Nanobody mutations against Enhancer of rudimentary homolog

The target is Enhancer of rudimentary homolog from Spirotrichea.

Target sequence: MSATASTHTVVLLQFTEDENSRTYLDFDSINDALDGICQIYEQKLKVVNQDAQAITYDLCDLINYLDSIRDLSCLTYNDIQKTYIPHGRDWVKSKIYMSLKKQAK

Starting nanobody: QVQLQESGGGLVQAGGSLRLSCAASGSVSNINVMGWYRQAPGKQRELVAVISGILPFYADSVKGRFTISRDNAKNTVYLQMDSLRPEDTAVYYCNARESLFSPEEYWGQGTQVTVSS

The predicted pose of the binder on its target:
Amino acid sequence: MSATASTHTVVLLQFTEDENSRTYLDFDSINDALDGICQIYEQKLKVVNQDAQAITYDLCDLINYLDSIRDLSCLTYNDIQKTYIPHGRDWVKSKIYMSLKKQAK
Amino acid sequence: QVQLQESGGGLVQAGGSLRLSCAASGSVSNINVMGWYRQAPGKQRELVAVISGILPFYADSVKGRFTISRDNAKNTVYLQMDSLRPEDTAVYYCNARESLFSPEEYWGQGTQVTVSS
């Protein structure tokens, strides 16, 4: 088991200007949280595209969706310091780019 | 372990079409992300298309011309390549992962696509 697989991660969201669109999700790992954010986008596409007709989407569409969310933050638990480290949407985008383009560093 | 076998490559004239297939076998029950990368001579391997669940992701250079799809019952991913151009000439590699952010991944041996003018 890798050390990063067990990092508790909280995703804080406000989808629109409406305060009632605030919510949070929590996950057992960073990777699960990032997958969860991508699943939110997938669920939105299912609602918009209930037809089985193919619609071409690309990375730019996902990135634009993430930018449309009023507030998006990820809090990752640091077990050494016993505190949560905040990350903004640019961190999420960077993780997605690295995963899709295989720009591993 | 997961093994990936590509097929469908070949020689085609510009403007033509090809359909690549990649069948996954072995311990495939946890494979949720499959895709295609390509490498032309003297260049780095680059993203072509990836499908995660129902979400396709395309490189800008192929958007509108290529379509990725997946048959989960067969654990097979397809790449429909239309309006092919000479710059699409490359070895196309299949890639598979458990999830978009999983560190463990599998690669095929590649299939050659050659687009002549």

All structures and outcomes here are a model's predictions, plausible but untested by experiment.

1. In the starting design, the first template, CDR3 residue Leu100 rests against target Cys38 and Leu100, and its backbone hydrogen-bonds to target Ser99. What happens on mutating leucine 100 to lysine? Result: The candidate scores below the template and is dropped. The model cannot place it reliably, so contacts offer no explanation, though a charge may suit this nonpolar patch poorly.

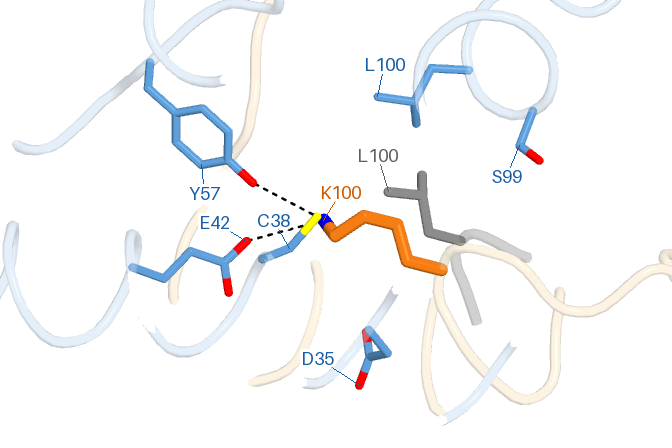
Leucine 100 (old side chain, gray) to lysine (new, orange), with target residues including Cys38, Ser99 and Leu100 in blue. Dashes in these pictures mark polar contacts in a single prediction; the text goes by what most predictions agree on, which may be fewer bonds.

2. Pro56 in CDR2 only grazes target Tyr57. How does proline 56 to leucine fare? Result: The mutation is computed to be favorable and enters the template. Leu56 meets target Thr56, and binder Phe57 gains target Asp58 and Leu59, although binder Leu55 leaves target Glu42 and Leu45. Removing the rigid proline may let the loop settle along the target's strand.

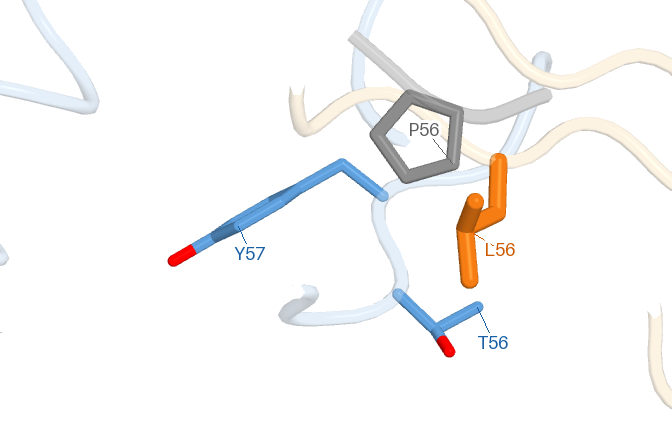
Proline 56 to leucine, beside target Thr56 and Tyr57.

3. Phe57 in CDR2 touches target Asp58, Leu59, Leu62 and Leu100. What does phenylalanine 57 to leucine do? Result: This candidate scores above the template and replaces it. Leu57 lies against target Tyr57, Asp58 and Leu59, while framework Leu47 reaches target Leu59 and framework Arg45 hydrogen-bonds to the backbone of target Lys102. A smaller hydrophobic group may let the framework fit more closely.

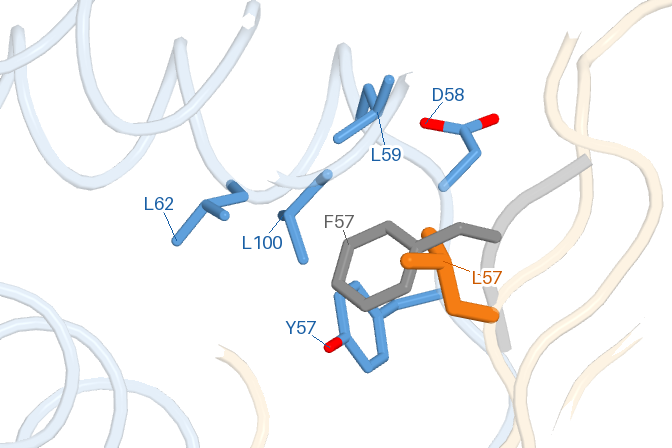
Phenylalanine 57 to leucine, with target Tyr57, Asp58, Leu59, Leu62 and Leu100.

4. Phe101 in CDR3 nestles among the target's helical residues Asn31, Leu34, Asp35, Cys38, Ile96, Ser99 and Leu100. What follows from phenylalanine 101 to tryptophan? Result: By the model, the candidate is far less likely to bind, and the template stands. Tryptophan loses target Asn31 and Leu100 and a backbone hydrogen bond to Asp35, and framework contacts also break. The larger ring probably fits this pocket poorly.

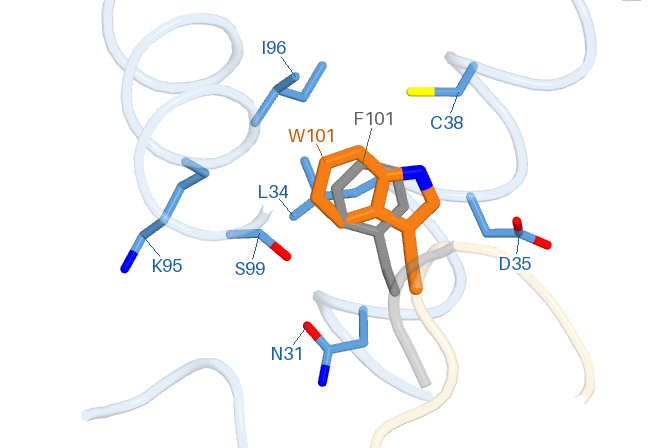
Phenylalanine 101 to tryptophan, among target Leu34, Asp35, Cys38, Ile96 and Ser99.

5. Binder Leu57 lies along target Tyr57, Asp58 and Leu59. How does leucine 57 to valine compare? Result: The two score about level, and leucine stays. Valine touches target Leu100 instead, and the backbone bond of binder Ile54 moves from target Ile55 to Tyr57. Either aliphatic side chain seems to find suitable packing.

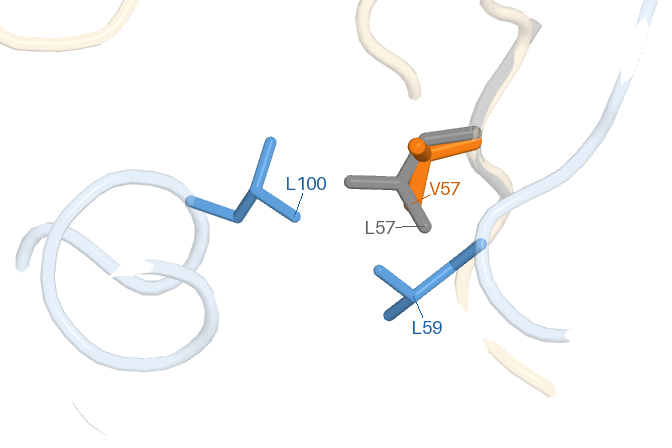
Leucine 57 to valine near target Leu59 and Leu100, with the old binder overlaid on the new pose.

6. Pro103 in CDR3 hardly reaches target Asn31. What comes of proline 103 to leucine? Result: The mutation is computed to be neutral and is not kept. Leucine leans on target Asn31, while binder Arg45 loses its bond to target Lys102. Nonpolar contact with a polar residue may be worth little.

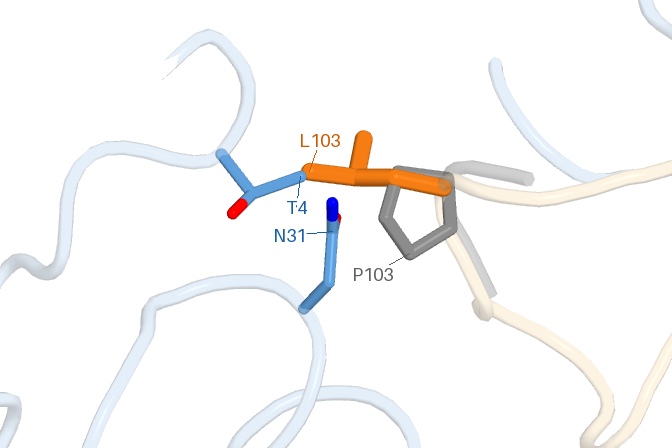
Proline 103 to leucine, near target Thr4 and Asn31.

7. Binder Leu56 now touches target Ala54 and pairs its backbone with those of target Ile55 and Tyr57. What about leucine 56 to histidine? Result: Predicted binding is about the same, so the template remains. Histidine gives up the Ala54 contact but keeps the pairing. The main chain probably matters most here, which fits the poorer showing of proline, a residue with no amide hydrogen.

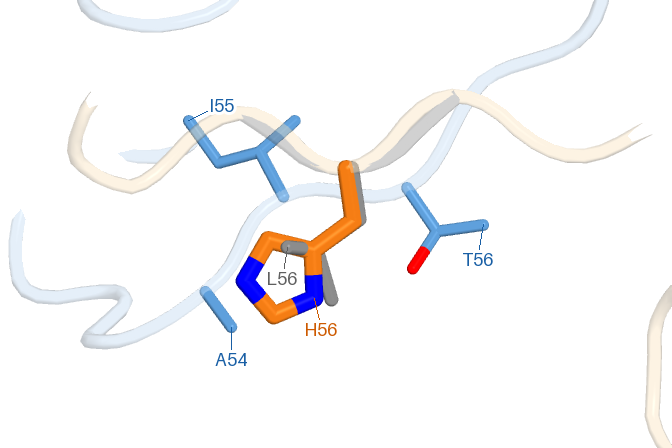
Leucine 56 to histidine, alongside target Ala54, Ile55 and Thr56.

8. Ile54 in CDR2 contacts target Lys46, Gln53 and Ile55, bonding backbone to backbone with the last. How does isoleucine 54 to leucine turn out? Result: The candidate is expected to be a much weaker binder and is discarded. The pose shifts, Leu54 faces target Glu42, Leu45, Ile55 and Tyr57, and its backbone bond moves to Tyr57. Framework Tyr37, Arg45 and Leu47 lose contacts. Isoleucine's branch next to the backbone may help hold the strands aligned.

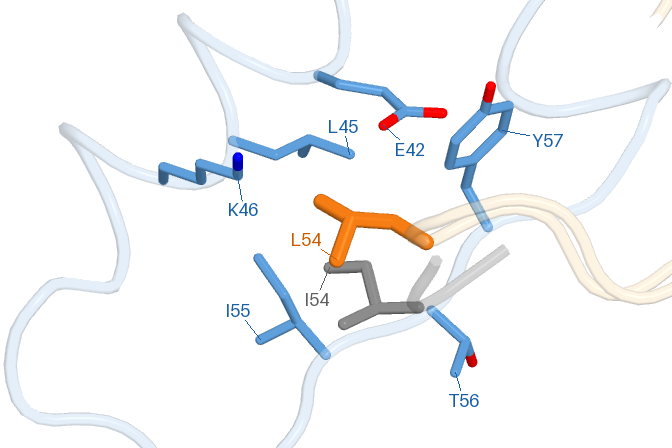
Isoleucine 54 to leucine near target Glu42, Leu45, Lys46, Ile55 and Tyr57, with the old binder overlaid on the new pose.

9. Binder Pro103 still just brushes target Asn31. What is the effect of proline 103 to glutamine? Result: It scores about even with the template, which stays. Glutamine hydrogen-bonds to the backbone of target Ala3, near a chain end that may be too mobile to offer much grip.

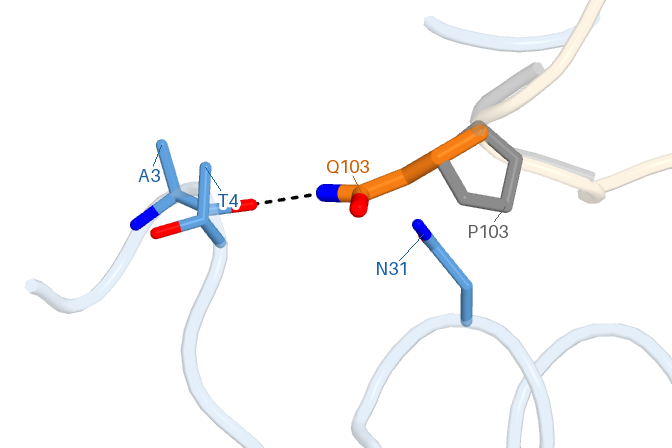
Proline 103 to glutamine, with target Ala3, Thr4 and Asn31.

10. Ser52 in CDR2 has no lasting contact with the target. What does serine 52 to arginine do? Result: The model finds this candidate more likely to bind, and it becomes the template. Arg52 forms salt bridges with target Asp35 and Glu42 and lies against Gln39. Matching this acidic helix face with a long, positive side chain apparently outweighs the hydrogen bonds to Asp35 that binder Ser99 and Phe101 lose.

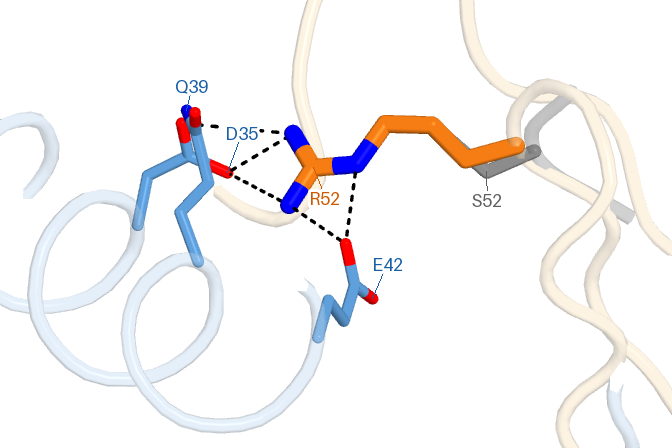
Serine 52 to arginine, facing target Asp35, Gln39 and Glu42.

11. Binder Leu57 touches target Tyr57, Asp58, Leu59 and Leu100, while binder Leu100 touches target Cys38 and Leu100. What if leucine 57 to tyrosine accompanies leucine 100 to phenylalanine? Result: The pair is computed to be highly unfavorable, and neither is kept. Binder Tyr57 loses target Leu100, binder Phe100 loses target Cys38, and framework hydrogen bonds break. Aromatic bulk may crowd the interface, but neither mutation can be blamed alone.

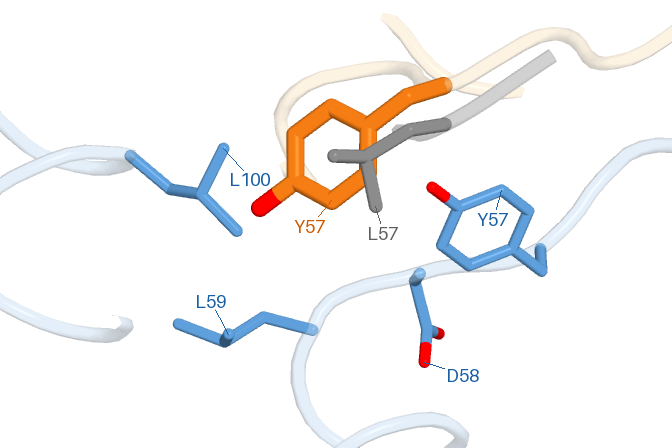
Leucine 57 to tyrosine, with target Tyr57, Asp58, Leu59 and Leu100.

12. With binder Pro103 in glancing contact with target Asn31, how does proline 103 to asparagine fare? Result: Expected binding hardly changes, and proline remains. Asparagine hydrogen-bonds to target Asn31, perhaps merely replacing a bond to water.

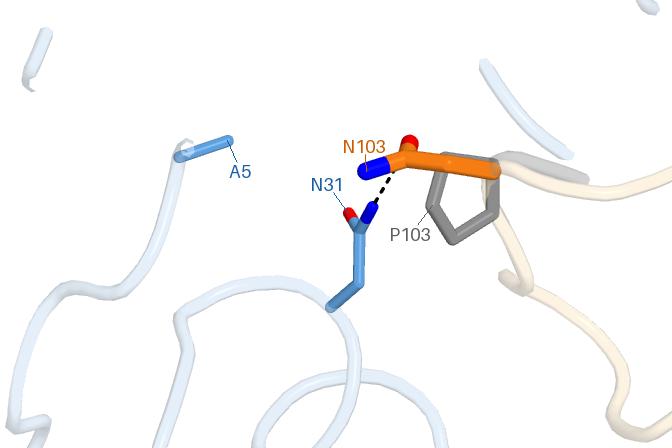
Proline 103 to asparagine, near target Ala5 and Asn31.

13. In CDR3, Ser99 now scarcely meets target Asp35, and Glu105 forms a salt bridge with target Lys102. What follows from serine 99 to asparagine together with glutamate 105 to glutamine? Result: A stronger binder is expected, and both mutations join the template. Asn99 rests on target Asp35, and Gln105 hydrogen-bonds to target Gln103. Framework Tyr37 and Arg45 also switch from target Lys102 to Gln103. This rearranged hold on the target's tail may explain the gain, though the two mutations' shares are unknown.

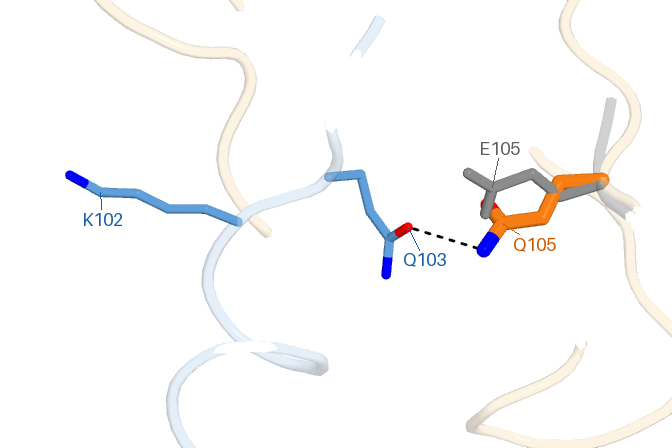
Glutamate 105 to glutamine, beside target Lys102 and Gln103.

14. Binder Asn99 sits against target Asp35. How does asparagine 99 to threonine compare? Result: The candidate roughly ties the template and is set aside. Threonine makes the same contact, suggesting that either small polar residue serves.

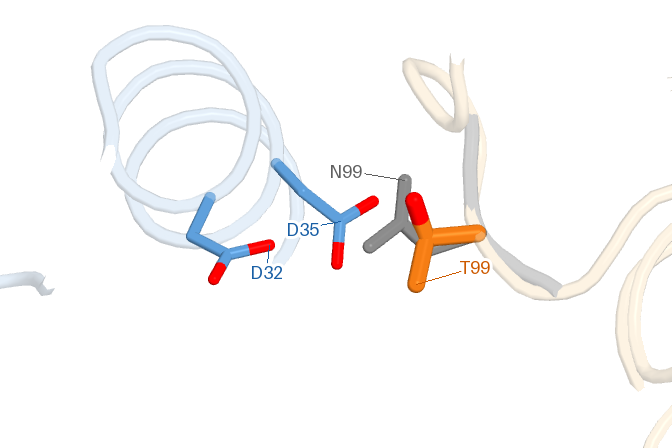
Asparagine 99 to threonine, near target Asp32 and Asp35.

15. Binder Leu57 covers target Tyr57, Asp58 and Leu59. What happens with leucine 57 to asparagine? Result: It scores far below the template, so leucine stays. Asparagine hydrogen-bonds to the backbone of target Tyr57 but gives up the packing, and framework Leu47 and Arg45 lose contacts. A polar amide is probably a poor partner for this hydrophobic surface.

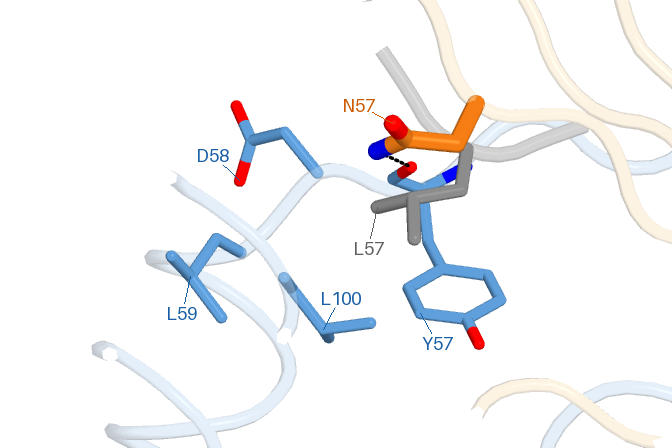
Leucine 57 to asparagine, with target Tyr57, Asp58, Leu59 and Leu100.

16. Tyr58 in CDR2 leans on target Thr56 and pairs with the backbone of target Tyr57. What does tyrosine 58 to phenylalanine do? Result: By the model, binding is about equally likely, and the template is unchanged. Those contacts persist, so the hydroxyl appears dispensable.

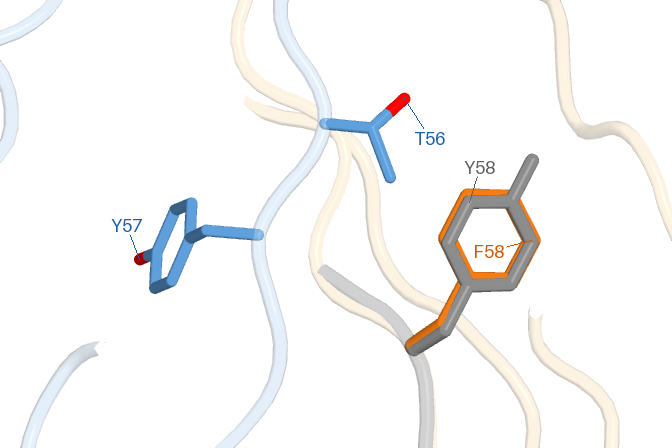
Tyrosine 58 to phenylalanine, beside target Thr56 and Tyr57.

The best design is candidate 13, which scores far above the start. It carries serine 52 to arginine, proline 56 to leucine, phenylalanine 57 to leucine, serine 99 to asparagine and glutamate 105 to glutamine.

Final sequence: QVQLQESGGGLVQAGGSLRLSCAASGSVSNINVMGWYRQAPGKQRELVAVIRGILLLYADSVKGRFTISRDNAKNTVYLQMDSLRPEDTAVYYCNARENLFSPEQYWGQGTQVTVSS

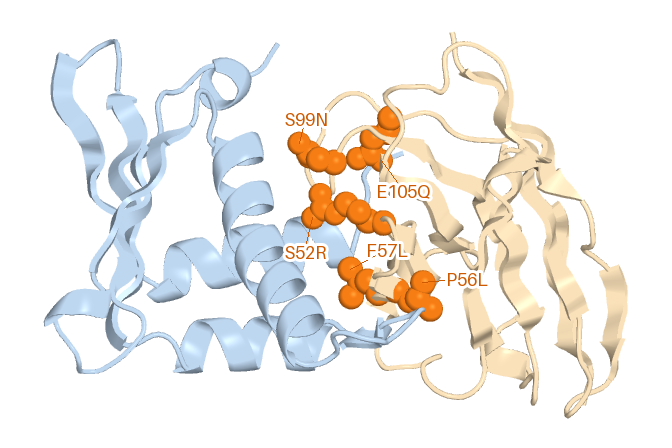
The whole final complex, with the target pale blue, the binder pale orange and the mutated side chains as orange spheres.

Against this target, the predictions favor a CDR2 whose backbone pairs with the target strand from Ile55 to Tyr57. In the binder, that means isoleucine at 54, leucine or histidine rather than proline at 56, and leucine or valine at 57, with tyrosine or phenylalanine serving at 58. They also favor binder Arg52 opposite target Asp35 and Glu42, and binder Leu100 and Phe101 against the nonpolar helical patch around target Cys38.

Binder Asn99 and Gln105 are favored as a pair, with Gln105 joining framework Tyr37, Arg45 and Trp107 around target Gln103. Threonine does as well at binder position 99, and the mutations tried at 103 make little difference. The model argues against leucine at binder position 54, asparagine at 57, lysine at 100, tryptophan at 101, and tyrosine at 57 combined with phenylalanine at 100.